The target is a Brevundimonas protein annotated as polyketide cyclase / dehydrase and lipid transport.

Target sequence: MDFRVENKIGVPATSDALWEVLSDLGRWPHWNPVFVEAEGALGFGAPLSLVERIEGLGERRVQARLGDWVPYSKLVWAEKRGWQFTSTRYVLIDEIARGSCIVTNGEIYGGMRGESWFMKHRRSLRLACETMNEALRDQALARES

Starting minibinder sequence: MDDAEYLERRRREQQEFRRAAALFAFEFYRRAGFDPRHVKTAFRLTSKDAEDREEFEDLIRRAA

This is the structural model for those sequences.
């Protein structure tokens, strides 16, 4: 069984425009309803402190570390709470033609607590990915206009 | 320049960065104690093309 949620949308914007919005981590609360606090800067393995607001579940503090990231292409961060909970969150940007991207927002859960969390809340967790995707699209389009 | 040429040029310009990122990601997850199956799944889902996925799988194999 895959313990994963994922949403994909098409965005009529360049990967540059999307990355400019996504990579400015401290500004996430200004456009992103899912992450209402954010502190961090790009760097492999750098700390990323977030407050995640998920409709129906309230808010939780996420003390993550950035994983790998590639400009214009992907941003990954992971949280580990002891041995029982892991998650990896990703945002992927695939420019399929100039000014036309597919954006993927998803999360993978591991450990007994992570798997339980997914099973209990998978619909809300998927909606959070969708909400962030839509907010990212809207912000990128607003900046390109 | 047409769209295919534009996209391929962009991909080539990012190639060294993608390799560095893959090497870092492998070491990061391993040192943090993530389950190897979780790591393999995460990388497969976050890799854009077969070359990146193949390189990451090779890194895992050599570290085993």
């Amino acid at each position: 069984m895959d313990f994963r949620v994922e949403n994909k949308i098409g965005v009529p914007a360049t990967s540059d425009a999307l990355w400019e919005v996504l990579s400015d981590l401290g500004r996430w609360p200004h456009w992103n309803p899912v992450f209402v606090e954010a502190e961090g800067a790009l760097g492999f393995g750098a700390p990323l402190s977030l407050v995640e607001r998920i409709e129906g579940l309230g808010e939780r503090r996420v003390q993550a570390r950035l994983g790998d990231w590639v400009p214009y292409s992907k941003l990954v961060w992971a949280e580990k709470r002891g041995w029982q909970f892991t998650s990896t969150r990703y945002v992927l940007i695939d420019e399929i033609a100039r000014g036309s991207c597919i954006v993927t927002n998803g999360e993978i859960y591991g450990g007994m607590r992570g798997e339980s969390w997914f099973m209990k809340h998978r619909r809300s967790l998927r909606l959070a990915c969708e909400t962030m995707n839509e907010a990212l699209r809207d912000q990128a389009l607003a900046r390109e206009s | 320049m047409d769209d295919a040429e534009y996209l391929e040029r962009r991909r080539r310009e990012q190639q060294e960065f993608r390799r560095a990122a893959a090497l870092f990601a492998f070491e990061f997850y391993r040192r943090a104690g993530f389950d190897p199956r979780h790591v393999k799944t995460a990388f497969r889902l976050t890799s854009k093309d077969a070359e990146d996925r193949e390189e990451f799988e090779d890194l895992i194999r050599r570290a085993a």

All structures and effects described here are computed predictions, judged at the binding interface, and none has been measured.

Problem 1. How does the starting binder respond to Y6->K, A42->L and F43->Q?

Solution. The predicted effect is strongly negative. The variant has no reliable placement on the target. Previously, Y6 hydrogen-bonded to target E95 and A42 rested against target T88, but no single substitution can be blamed. The start remains the running best.

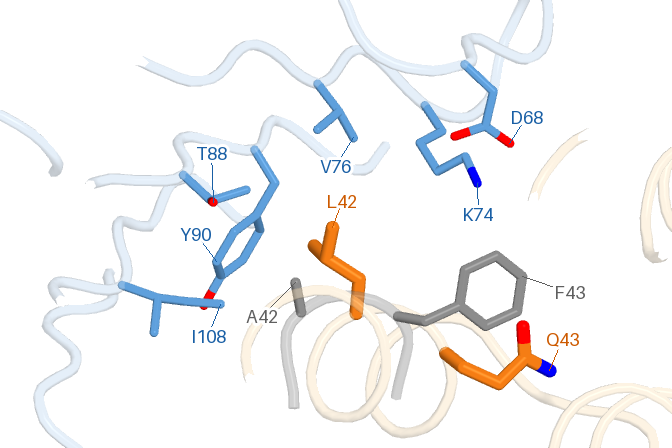
A42->L and F43->Q near target D68, K74 and T88, with old side chains gray, new ones orange and target residues blue. In every panel, a dashed line is a polar contact in that particular model; the text goes by what most predictions agree on, which may be fewer bonds.

Problem 2. What does Y6->F do alone, in the binder's first helix?

Solution. The variant is superior by the score and becomes the running best. Without its hydroxyl, the ring leaves target E95 but stays against target R98, which binder D3 and L7 now also touch. This repacking may outweigh the lost hydrogen bond.

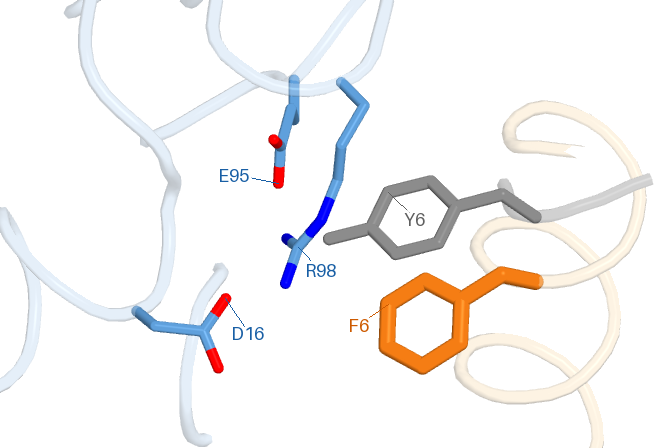
Y6->F with target D16, E95 and R98.

Problem 3. What follows from D3->W, A25->H and F28->D?

Solution. The result is far inferior by the score, and is discarded. No dependable binding arrangement emerges. The original residues touched target R98, D68 and R65, respectively. Crowding at position 25 or losing the ring at 28 might be responsible.

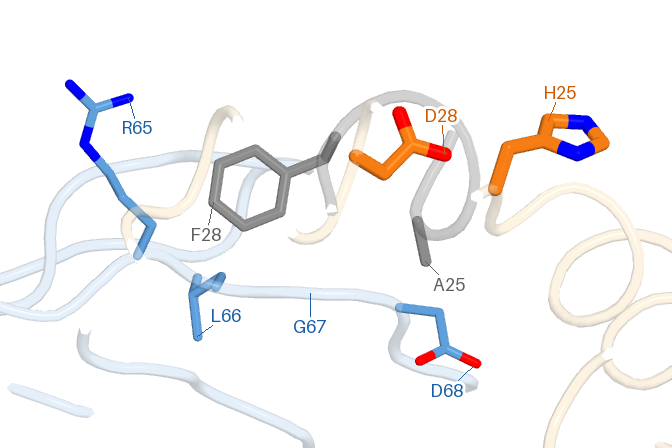
A25->H and F28->D, overlaid on the earlier pose, with target R65, G67 and D68.

Problem 4. How does A25->E fare by itself?

Solution. It is predicted to bind much more weakly, so A25 stays. Alanine sat against target D68, and glutamate brings a second negative charge to that spot. Repulsion is the likely cause.

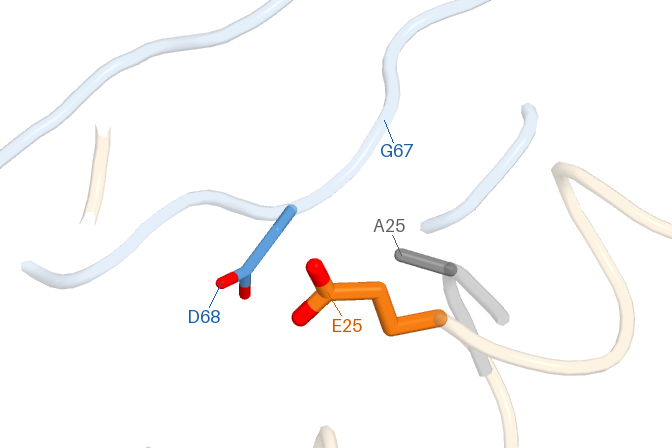
A25->E with target G67 and D68.

Problem 5. What happens with D3->E, A21->F and R44->N?

Solution. The predicted effect is sharply negative, and the set is dropped. The model cannot place this binder with confidence. Phenylalanine may not fit where A21 met target F44, and asparagine cannot reproduce binder R44's salt bridge to target D2.

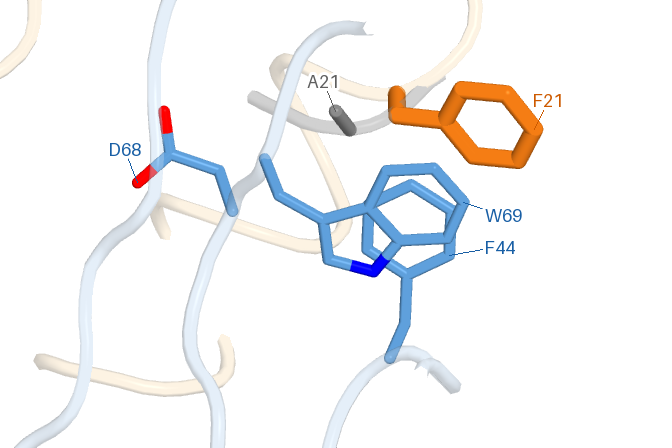
A21->F with target F44, D68 and W69.

Problem 6. What about A21->F alongside D3->Y and R10->L?

Solution. This combination is far inferior by the score and is set aside. Its placement is again uncertain. Leucine cannot form R10's salt bridge to target D16. A21->F is common to this round and the previous one, which makes it suspect without isolating it.

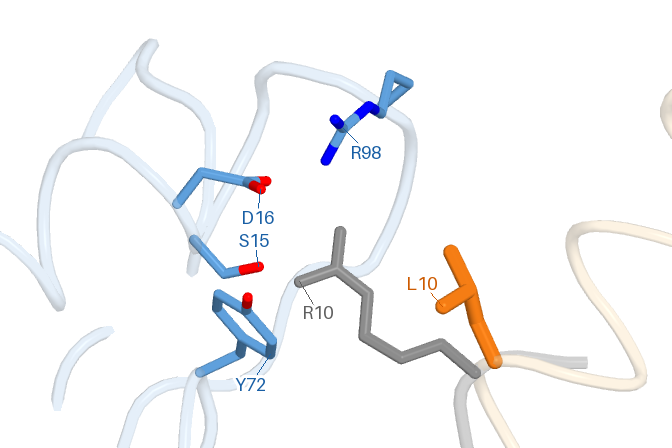
R10->L, overlaid on the earlier pose, with target S15, D16, Y72 and R98.

Problem 7. How do L7->F, A21->D and R44->M affect the running best?

Solution. Much weaker binding is predicted, so none is kept. F7 retains leucine's contacts with target E95, A97 and R98. However, D21 leaves target F44 and lies near the like-charged target D68, while M44 loses the bridge to target D2. These charge changes are the likelier culprits.

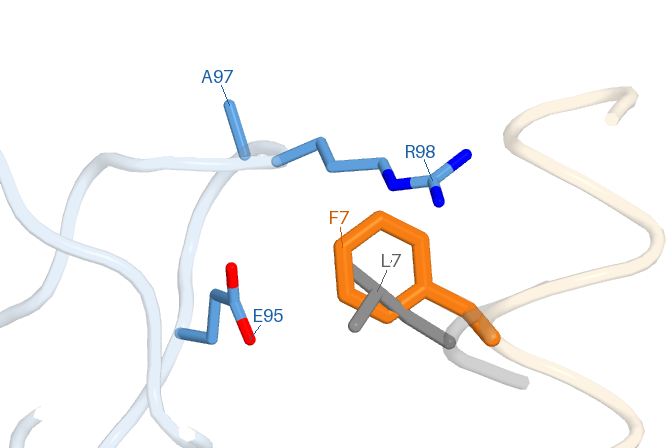
L7->F with target E95, A97 and R98.

Problem 8. What is the effect of R18->V, H38->Y and A42->V?

Solution. The variant is inferior by the score and is not retained. V18 still touches target V70. In the second helix, Y38 adds hydrogen bonds to the backbone of target T88 and I108, and V42 reaches I108. Binder T41 and T46 each lose a contact, but the contacts do not clearly explain the decline.

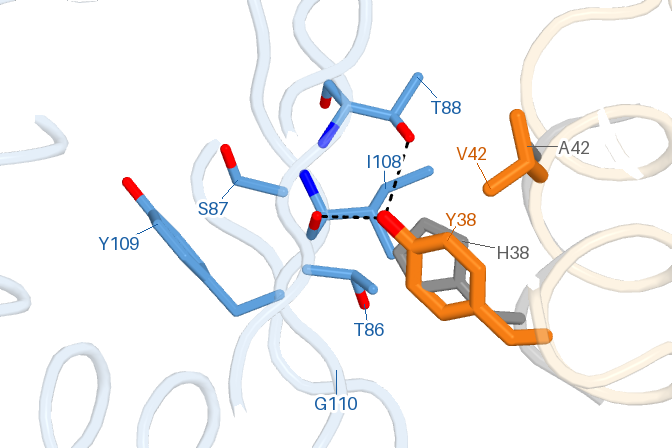
H38->Y and A42->V with target T86, T88, I108 and Y109.

Problem 9. Where do D3->N and A21->N lead?

Solution. The predicted effect is negative, leaving the running best unchanged. The asparagines keep the old contacts with target R98 and F44, respectively. Farther off, binder F34 loses target K80, and binder H38 loses target T86 and S87. A polar amide may suit F44's ring less well than a methyl does.

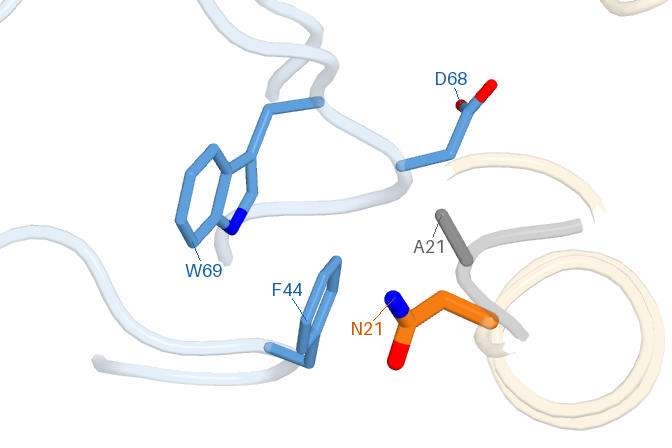
A21->N with target F44, D68 and W69.

Problem 10. What comes of F24->Y with T41->R?

Solution. The pair is predicted to bind more tightly and is carried forward. Y24 keeps target F44 but gives up target G45. R41 preserves threonine's contact with target I108 and adds a hydrogen bond to the backbone of target D2, despite the positive target R4 nearby. Its longer reach plausibly helps, though the two substitutions are not separated.

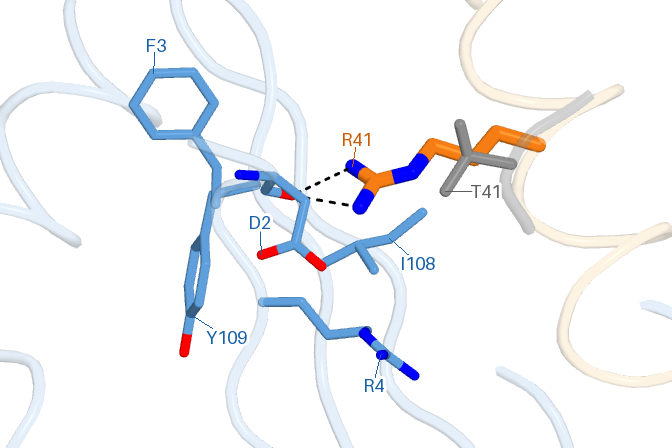
T41->R with target D2, R4 and I108.

Problem 11. What if H38->Q is combined with the reversal R41->T?

Solution. By the score this is far inferior, so H38 and R41 stay. Histidine lay against target T86, S87, T88, I108 and Y109 and hydrogen-bonded to T88, whereas glutamine holds no lasting contact. T41 only grazes target D2. Together, these losses probably loosen the second helix.

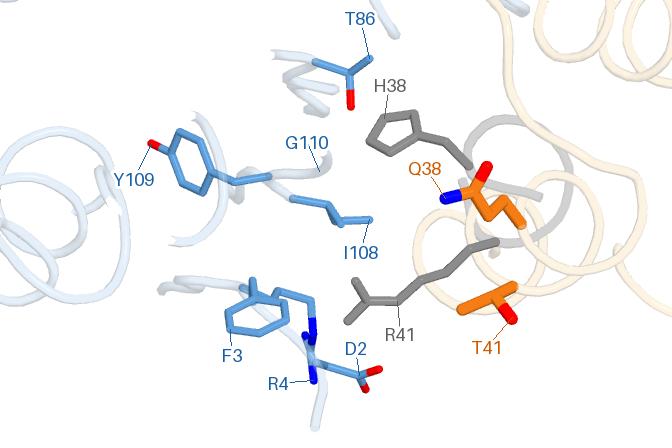
H38->Q and R41->T with target D2, T86, I108 and Y109.

Problem 12. How do F6->Y and F17->G play out?

Solution. The predicted effect is strongly negative, and both are rejected. Y6 regains its hydrogen bond to target E95, but round 2 favored phenylalanine here. G17 abandons target F44, W69, V70 and P71. Emptying this hydrophobic patch, with a residue that also destabilizes helices, probably costs more.

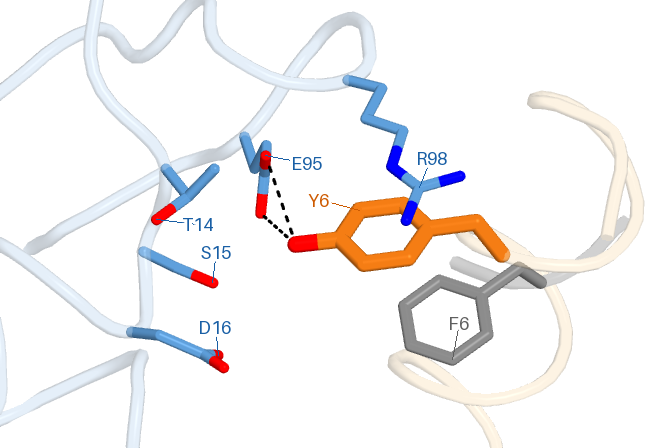
F6->Y with target D16, E95 and R98.

Problem 13. What results from D3->P, F34->Y and L45->M?

Solution. The variant is predicted to bind far more weakly and goes no further. P3 nearly loses target R98, and binder R10 loses its salt bridge to target E95. Y34, in the loop between the helices, keeps its partners, while M45 adds target D2. These modest shifts do not readily explain so large a drop.

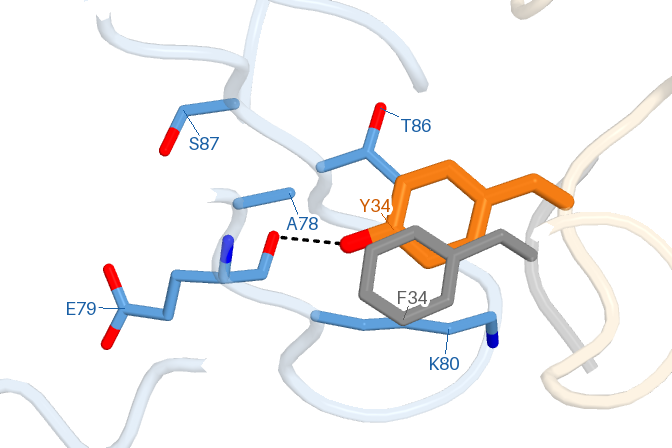
F34->Y with target A78, E79, K80 and T86.

Problem 14. How does the binder take L7->R with F34->E?

Solution. It is far inferior by the score, so the running best stands. R7 forms a salt bridge with target D94 but leaves target A97 and R98. F34 covered target A78, E79, K80 and T86, whereas E34 only brushes K80. The new bridge apparently cannot repay the lost packing.

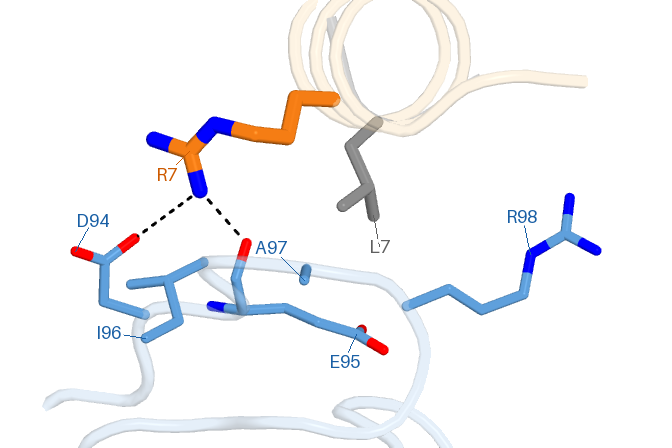
L7->R with target D94, E95, A97 and R98.

Problem 15. What do A20->L, A25->S and K48->Q do together?

Solution. The predicted effect is positive, making this the running best. L20, like alanine, has no persistent target contact, and Q48 gives up lysine's salt bridge to target D94. Small, neutral S25 stays against target G67 and D68. Binder Y29 newly meets target R65 and L66, which may explain the gain, although no single substitution can be credited.

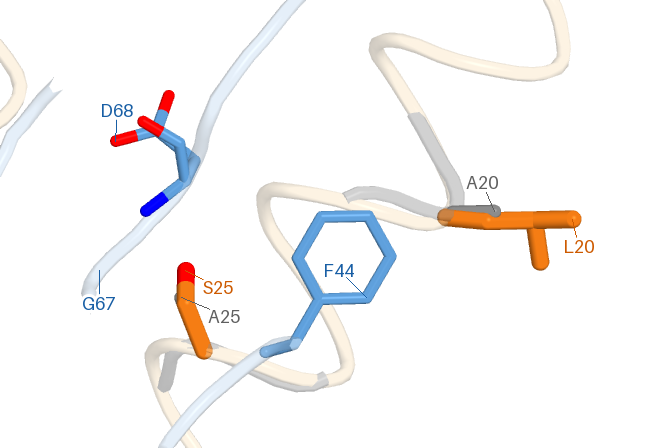
A25->S and A20->L with target F44, G67 and D68.

Problem 16. What does L7->R do alone?

Solution. Weaker binding is predicted, so leucine stays. Arginine hydrogen-bonds to the backbone of target E95 and I96 but again loses target A97 and R98. Nonpolar packing seems to be worth more here than the added polar bonds.

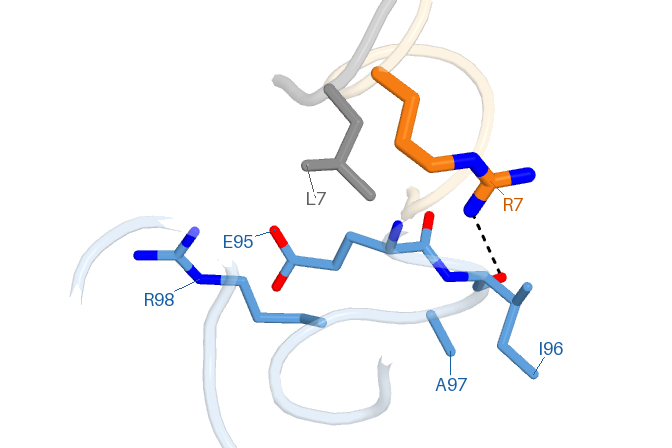
L7->R with target E95, I96, A97 and R98.

The overall best design comes from round 15 and carries Y6->F, A20->L, F24->Y, A25->S, T41->R and K48->Q. It is far superior to the start by the score, and its interface is predicted with confidence.

Final sequence: MDDAEFLERRRREQQEFRRLAALYSFEFYRRAGFDPRHVKRAFRLTSQDAEDREEFEDLIRRAA

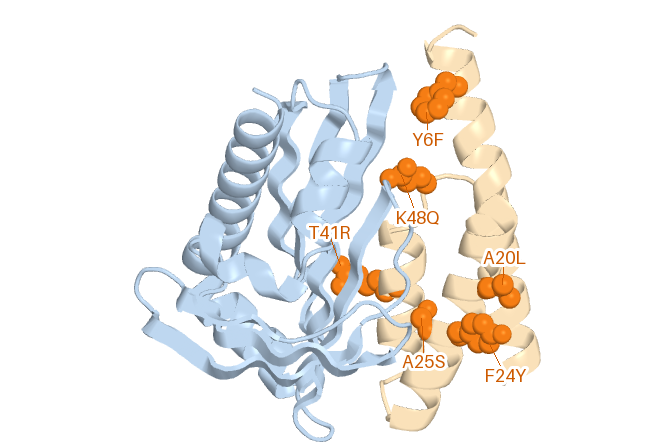
The whole final complex, with the target pale blue, the binder pale orange and side chains that differ from the start as orange spheres.

For this target, the predictions favor nonpolar packing along the binder's first helix: F6 and L7 against target R98, and F17 on the patch around target W69 and V70. Binder R10 supplies a positive charge for target D16 and E95. Small, uncharged residues appear to suit binder positions 21 and 25, beside target D68, with aromatic Y24 and F28 against target F44 and Y29 against target R65 and L66.

Beyond that helix, the predictions favor binder F34 over target A78 and K80, H38 hydrogen-bonded to target T88, and R41 reaching target D2. They disfavor negative charge near target D68, arginine at binder position 7 and, less certainly, bulk at 21 or loss of the rings at 17, 34 and 38. Only the preferences at 6 and 7, and against glutamate at 25, rest on single substitutions. The others are inferred from contacts and combined changes.